# Designing a minibinder for a Streptomyces MCpol domain

The target is an MCpol domain-containing protein from Streptomyces.

Target sequence: MEFAYFDGDDIGGPLELLLLEERVSDACNYSKLVSAAMGKLISDLSASRGVDVLFSGGDDLLAAWRQGRVDVGEIEAMRRRFTGLCGRTISVGVGSSASEALGNLRKAKLSGKDRVMATMVVCE

Starting binder, a 71-residue miniprotein: GIVVEMPEKYYPPIMSEVYRVVAENPGAPVRLNIIMADGRVRIEMSPLPPSQREFLERLHRSLKEKVRELQ

A model of the two together, with the target as the first chain:
Amino acid sequence: MEFAYFDGDDIGGPLELLLLEERVSDACNYSKLVSAAMGKLISDLSASRGVDVLFSGGDDLLAAWRQGRVDVGEIEAMRRRFTGLCGRTISVGVGSSASEALGNLRKAKLSGKDRVMATMVVCE
Amino acid sequence: GIVVEMPEKYYPPIMSEVYRVVAENPGAPVRLNIIMADGRVRIEMSPLPPSQREFLERLHRSLKEKVRELQ
């Protein structure tokens, strides 16, 4: 069973800046765009065969593959859709346990964000 | 470990090659560390017991040839 942990990159920063600039209407629109992008991501993963979204927040989620394995190419496509919808990037960590996925997500964040880092074991 | 890098568009055929080589060598697990960023993918291969160094070198040569063929 494989896991993917998605986490939006610097989601809170632009919101805070807009509020500090007294641009409340723009902040509201930004928040709605992020929520819609997260909603699309959840919907696509939930529609995927053998994939469960275990939990989600406003800018992160953890998904598990009960069947099959993570396709990092599809993860990249999902990241691009997220950015197209809200203008912010999202990083992803993938692993054979939730802990490994979280560790890879942290490495993705520390190594520049806007990327997928995955550990996979391949055997017959 | 052993490393290959390529444009991300070649990821699907490269993974097909990984699966093919592993299937032809049962009992030889391999760990892949994959970074996909900036339109590129980097795959680092490392052994897992009981993986053998010779198998990893065979896998590496197969992937390098496949990358060359795709470019």

All structures and binding effects here are computed predictions, and none has been tested by experiment.

## The binder's strand and the patch around target V72

Step 1. After Y11F and I34R, does predicted binding go down?

Result: Yes, it falls far below that of the starting design, which remains the reference, the best design so far.

On the binder's helix, F11 touches target V72 just as Y11 does. On the binder's strand, I34 nestles against target V72 and M120. R34 keeps the backbone hydrogen bond to target A118 and rests against A118 and M120, but loses V72. A charged side chain in this greasy patch is a plausible cause of the drop, though the step does not separate the changes.

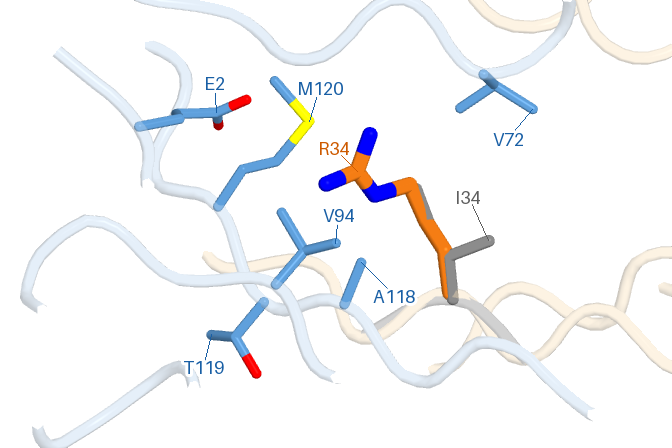
I34R near target V72, A118 and M120, with the old side chain in gray, the new one in orange and target residues in blue. Dashes in these pictures mark polar contacts in a single prediction; the text follows the consensus of the predictions, so the two can differ.

Step 2. What do L32D and A37P do to modeled binding?

Result: They weaken it greatly, and both are discarded.

In the reference, binder L32 hydrogen-bonds through its backbone to target M120 and leans on V122, while A37, farther along the strand, touches target R115. The variant cannot be placed on the target with confidence, so its contacts are unknown. Aspartate puts a charge where leucine offers a nonpolar surface, and proline lacks a backbone NH and tends to disrupt strands. Either could be responsible.

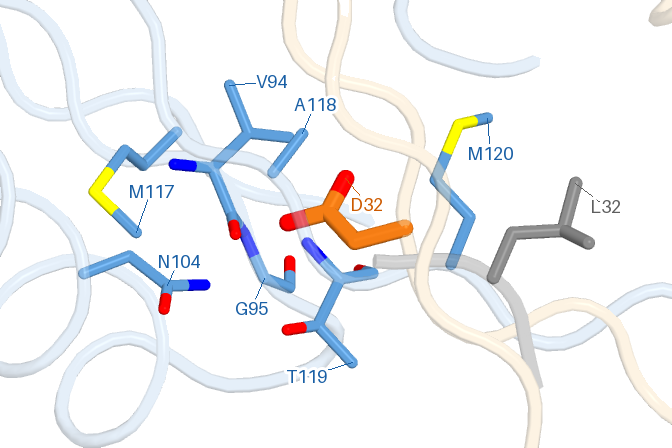
L32D, with the variant overlaid on the earlier design's pose, near target A118, T119 and M120.

Step 3. Do Y11F and M36I leave predicted binding better or worse than the reference?

Result: Neither; it looks about equal, and the reference stays.

Binder F11 keeps target V72 and also reaches G73. On the strand, I36 preserves methionine's contacts with target V72 and E76 and its backbone hydrogen bond to V116. Binder D38 gains a salt bridge to target R115, with no evident payoff. The hydroxyl of Y11 seems dispensable, which points toward I34R as the trouble in step 1.

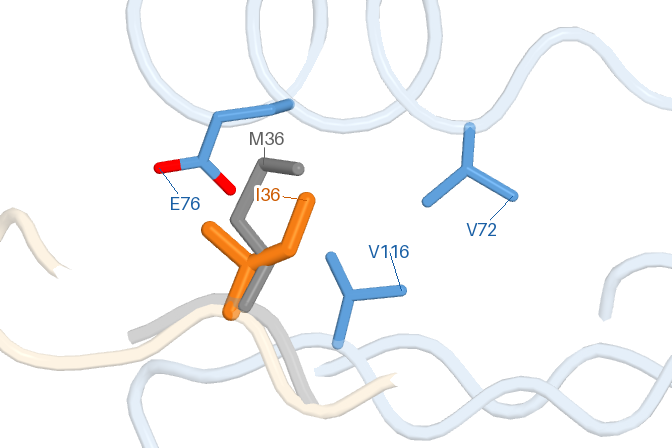
M36I beside target V72, E76 and V116.

Step 4. With L32M, does computed binding drop?

Result: No, it holds steady, and the reference keeps L32.

Binder M32 makes the same backbone hydrogen bond to target M120 and sits against the same V122. Methionine is more flexible than leucine but similar in size and also nonpolar, which appears to be enough here.

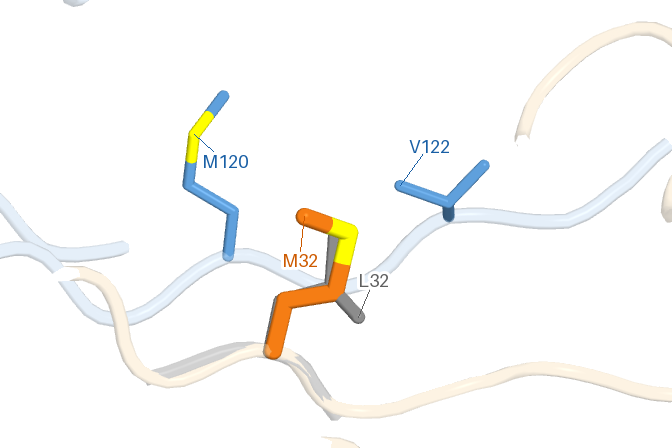
L32M beside target M120 and V122.

## The loop and helix that approach the target's C-terminus

Step 5. What is the expected effect of P29A on binding?

Result: It is expected to enhance binding, and this design becomes the reference.

Binder P29, in the loop leading into the strand, rests against target C123. A29 only grazes V122 and C123, and binder P26 loses its contact with target E124. The contacts therefore do not explain the gain. One possibility is that removing proline's rigid ring lets the start of the strand settle more comfortably.

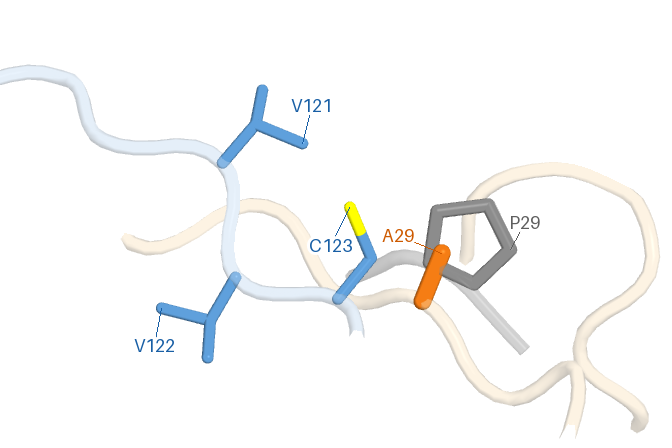
P29A near target V121, V122 and C123.

Step 6. After P13A, does predicted binding go down?

Result: No, it stays level, and P13 is retained.

Position 13 lies in the binder's first helix and has no consistent contact with the target as either proline or alanine. Alanine generally suits a helix better, but that brings no visible benefit here.

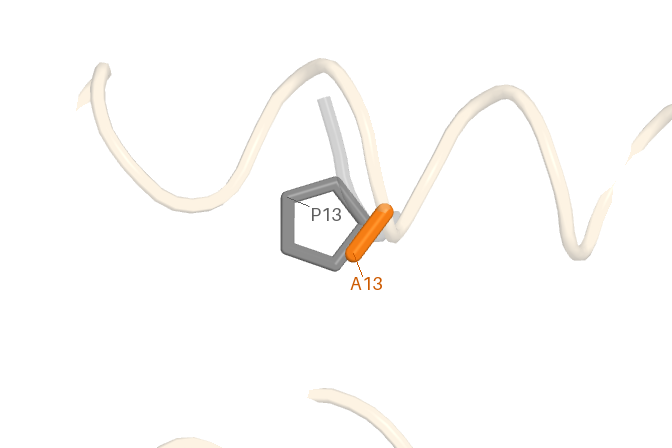
P13A, with no target residue close enough to be drawn.

Step 7. What do Y19A and V30W do to modeled binding?

Result: They weaken it, so neither is kept.

Y19, on the binder's helix, lies against target R69 and V122, and alanine reaches neither. Neighboring binder V18 also loses V122. On the strand, W30 keeps the backbone hydrogen bond to V122 and adds a side-chain contact with it. The tryptophan may fail to replace the cover lost from the helix, or its bulk may itself be disruptive; the pair cannot tell us which.

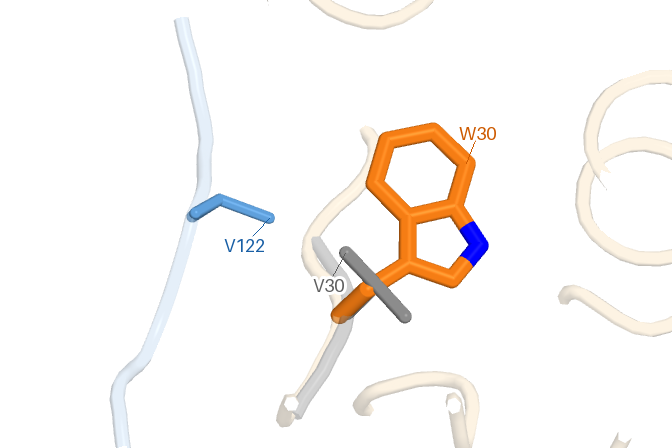
V30W beside target V122.

## The target's helix and neighboring strand

Step 8. Does E8Y leave predicted binding better or worse than the reference?

Result: Neither; the two look about equal, and E8 stays.

Binder E8, early in the helix, forms a salt bridge with target R80 but also sits near the negative E76. Y8 gives up both charge interactions, lies across target G73, E76 and R80, and hydrogen-bonds to the backbone of G73. The new contacts may simply offset the loss of a mixed electrostatic arrangement.

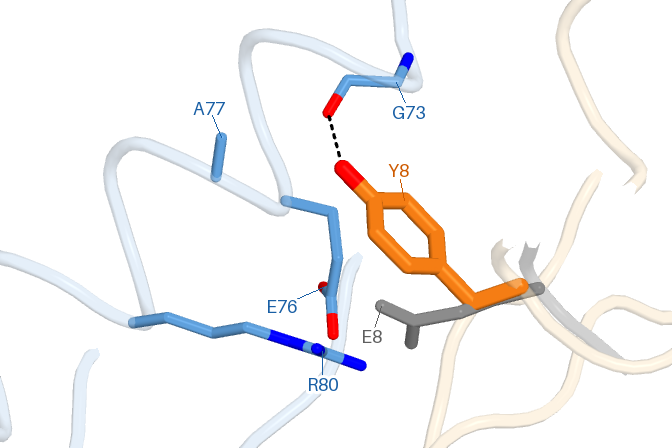
E8Y beside target G73, E76, A77 and R80.

Step 9. With A28G and I35T, does computed binding drop?

Result: No, it holds steady, and the reference is unchanged.

Binder loop position 28 only skims target V122, C123 and E124, whether alanine or glycine. On the strand, I35 rests on target M117, while the smaller, more polar T35 just brushes V116 and M117. Threonine shares isoleucine's strand-friendly branched shape, which may explain why the lighter contact is tolerated.

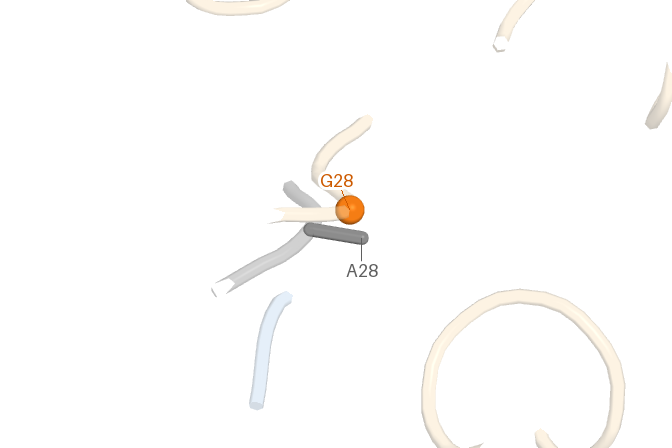
A28G, with no target residue within drawing distance.

Step 10. What is the expected effect of V22W and M36Y on binding?

Result: They are expected to diminish it, and the pair is dropped.

V22, on the binder's helix, touches target V122 and C123, and W22 extends to E124 as well. Y36 keeps methionine's contacts with target V72 and E76 and the backbone bond to V116, and adds side-chain contact with V116. Other contacts appear too, but binder V18 loses target V122. A broader footprint need not be a better fit, and one of these large rings may be crowding its neighbors.

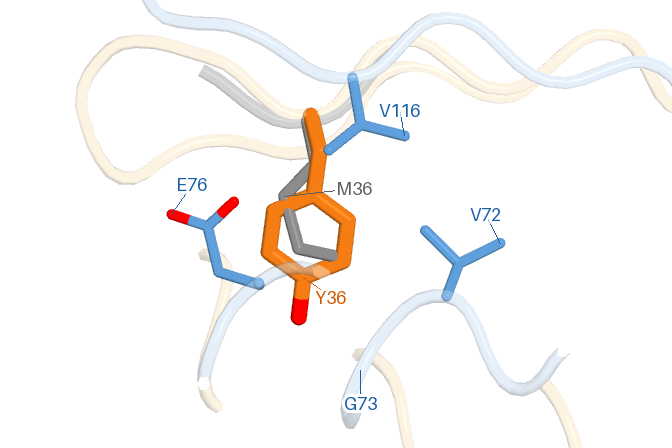
M36Y in the double variant, beside target V72, G73, E76 and V116.

Step 11. After M36Y alone, does predicted binding go down?

Result: No, it stays level, and the reference keeps M36.

Binder Y36 again touches target V72, E76 and V116 with the backbone hydrogen bond intact, so there seems to be room for a ring. That implicates V22W in the previous loss, by itself or in combination with the tyrosine.

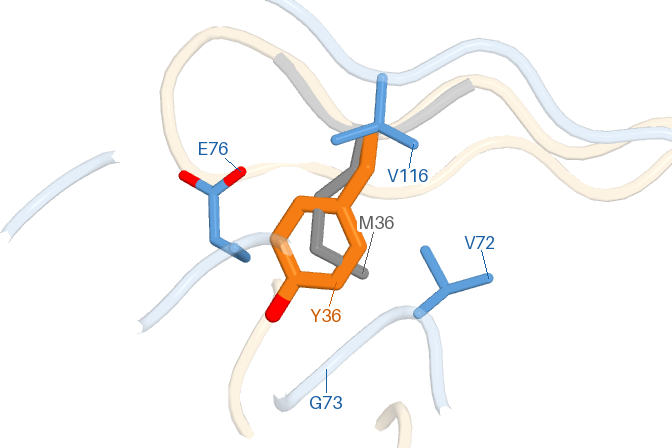
M36Y as a single change, beside target V72, G73, E76 and V116.

Step 12. What do E8A and M36I do to modeled binding?

Result: Nothing notable; it holds steady, and neither is adopted.

Binder A8 has no lasting target contact, so both the salt bridge to R80 and the repulsion from E76 disappear. I36 keeps its backbone bond and sits against target V72, E76 and V116. The salt bridge looks nonessential, perhaps because the nearby like charge cancels much of its value.

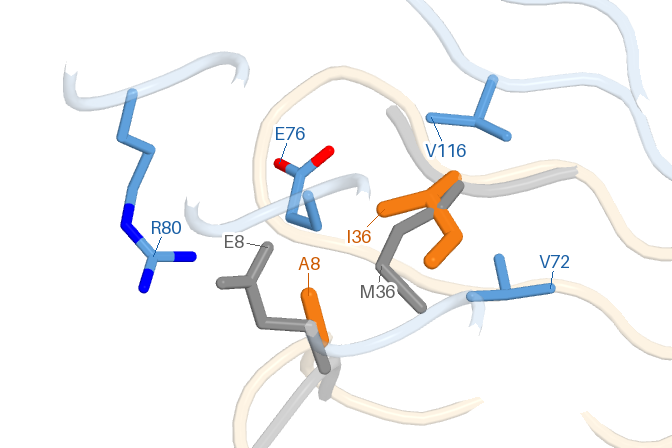
M36I and E8A near target V72, E76, R80 and V116.

Step 13. Does Y11L leave predicted binding better or worse than the reference?

Result: Neither; it looks about equal, and Y11 stays.

Binder Y11 covers target V72 and G73 in the current reference. L11 retains only V72, and binder I34 loses touch with target M120. Tyrosine, phenylalanine and leucine all reach V72, suggesting that a nonpolar surface serves here with or without a ring.

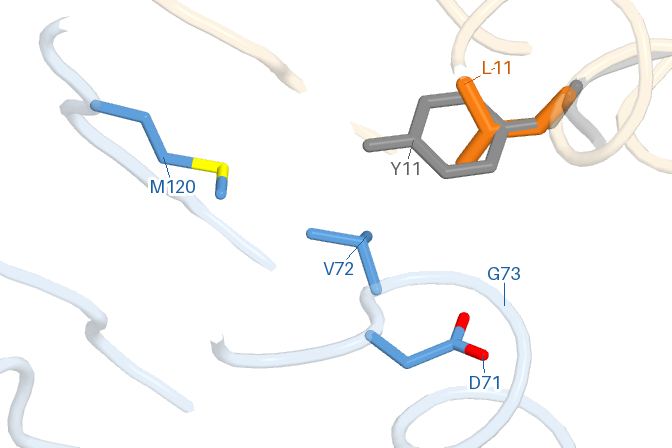
Y11L near target D71, V72, G73 and M120.

Step 14. With E8L and R31K, does computed binding drop?

Result: No, it holds steady, so the reference stands.

Binder L8 trades glutamate's charge interactions for a contact with target E76. On the strand, K31 lies against target T119 as arginine does. Both are long, positive side chains, and arginine's particular head group appears unnecessary for this contact.

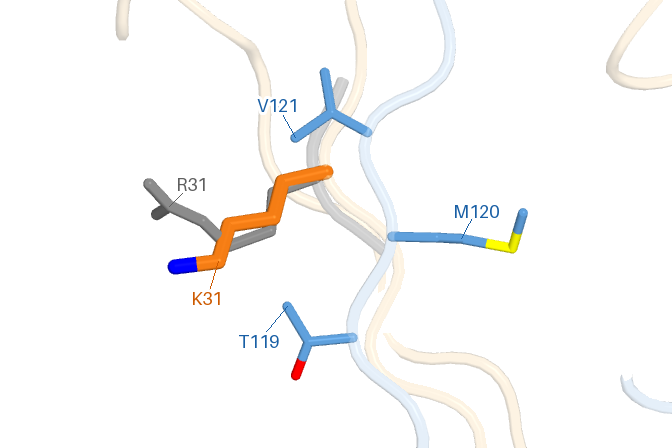
R31K near target T119, M120 and V121.

Step 15. What is the expected effect of E8F on binding?

Result: It is expected to have no real effect, and it is not carried forward.

Binder F8 gives up the salt bridge and spreads over target G73, E76 and R80, like tyrosine but without the hydrogen bond. Since both rings fare like the reference, neither that bond nor extra coverage of this largely charged surface seems to buy much.

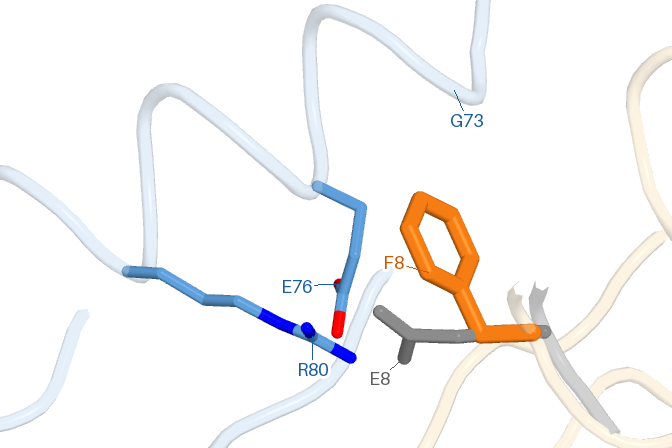
E8F beside target G73, E76 and R80.

Step 16. After M36I alone, does predicted binding go down?

Result: No, it stays level, and M36 remains.

Binder I36 preserves the contacts with target V72 and E76 and the backbone bond to V116. Binder I34 slips away from V72, and binder D38 no longer sits near the like-charged target D114. Methionine, isoleucine and tyrosine perform alike at 36, probably because each covers V72 while leaving the strands paired.

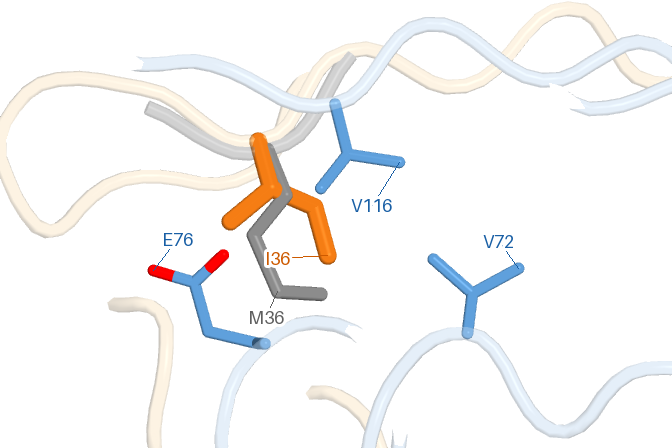
M36I as a single change, beside target V72, E76 and V116.

## Charged and nonpolar contacts along the paired strands and helix

Step 17. What do E8D and I35V do to modeled binding?

Result: They strengthen it, and both enter the new reference.

Each shortens a binder side chain by one carbon. D8 still forms the salt bridge with target R80 and still lies near E76, while V35 rests on target M117 as isoleucine does. With the partners unchanged, the contacts offer no explanation. A subtly better fit is possible, but neither change is tested alone, so neither can take the credit.

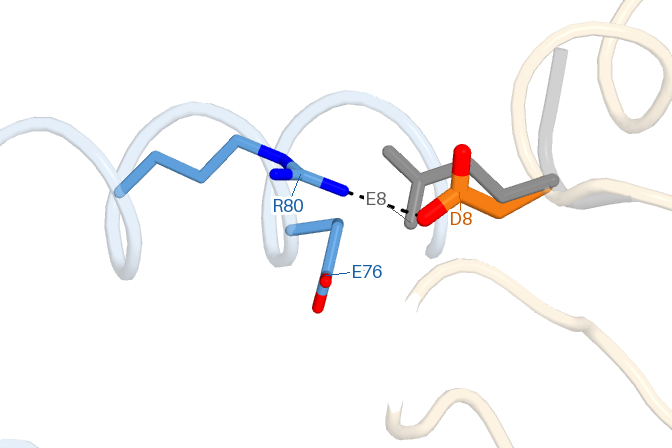
E8D beside target E76 and R80.

Step 18. Do N33D and L48P leave predicted binding better or worse than the reference?

Result: Far worse, and both are discarded.

On the binder's strand, D33 keeps asparagine's hydrogen bond to target T119 but adds a negative charge. Binder L48, in a loop, touches target V121, and P48 loses that contact. Proline may also distort the loop, and aspartate is generally a poor strand former, so either change or both could account for the loss.

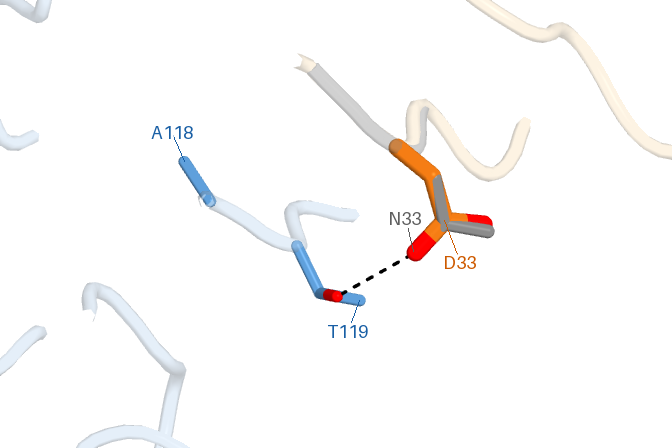
N33D beside target A118 and T119.

## What this target wants from a binder

The best design carries P29A, E8D and I35V, and is predicted to bind better than the starting design through a confidently modeled interface.

Final sequence: GIVVEMPDKYYPPIMSEVYRVVAENPGAAVRLNIVMADGRVRIEMSPLPPSQREFLERLHRSLKEKVRELQ

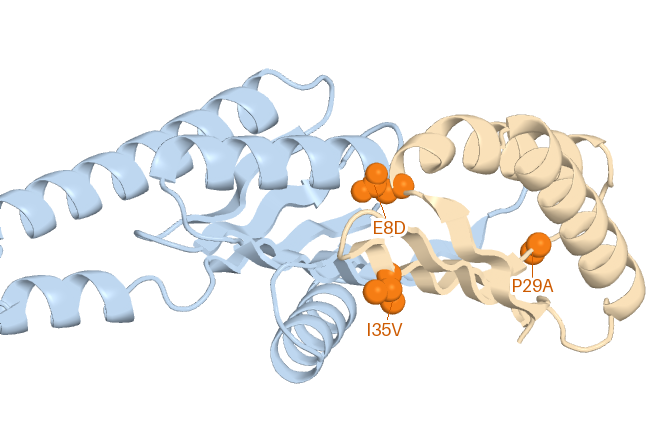
The final complex, with the target in pale blue, the binder in pale orange and side chains that differ from the start as orange spheres.

The predictions favor a binder that pairs a strand with the target's C-terminal strand. Binder V30, L32, I34 and M36 make backbone hydrogen bonds to target V122, M120, A118 and V116, respectively. Between them, binder R31 and N33 meet target T119, and V35 meets M117. Lysine appears acceptable at 31.

Nonpolar side chains are favored around this pairing. Target V72 is covered by binder I34, by tyrosine, phenylalanine or leucine at 11, and by methionine, isoleucine or tyrosine at 36. Target V122 is enclosed by binder V18, Y19, V22 and a leucine or methionine at 32, while binder L48 covers target V121.

At the edges, the predictions favor alanine over proline at binder position 29, and D8 with V35 as a pair. Position 8 otherwise accepts small, aliphatic and aromatic side chains without clear gain or loss.

The predictions argue for caution with charges at binder positions 32, 33 and 34, proline at 37 or 48, tryptophan at 22 or 30, and trimming Y19. Each of these appears only in a paired change, so individual blame is uncertain. Overall, they favor an intact strand flanked by well-fitting nonpolar residues over larger side chains that merely touch more of the target.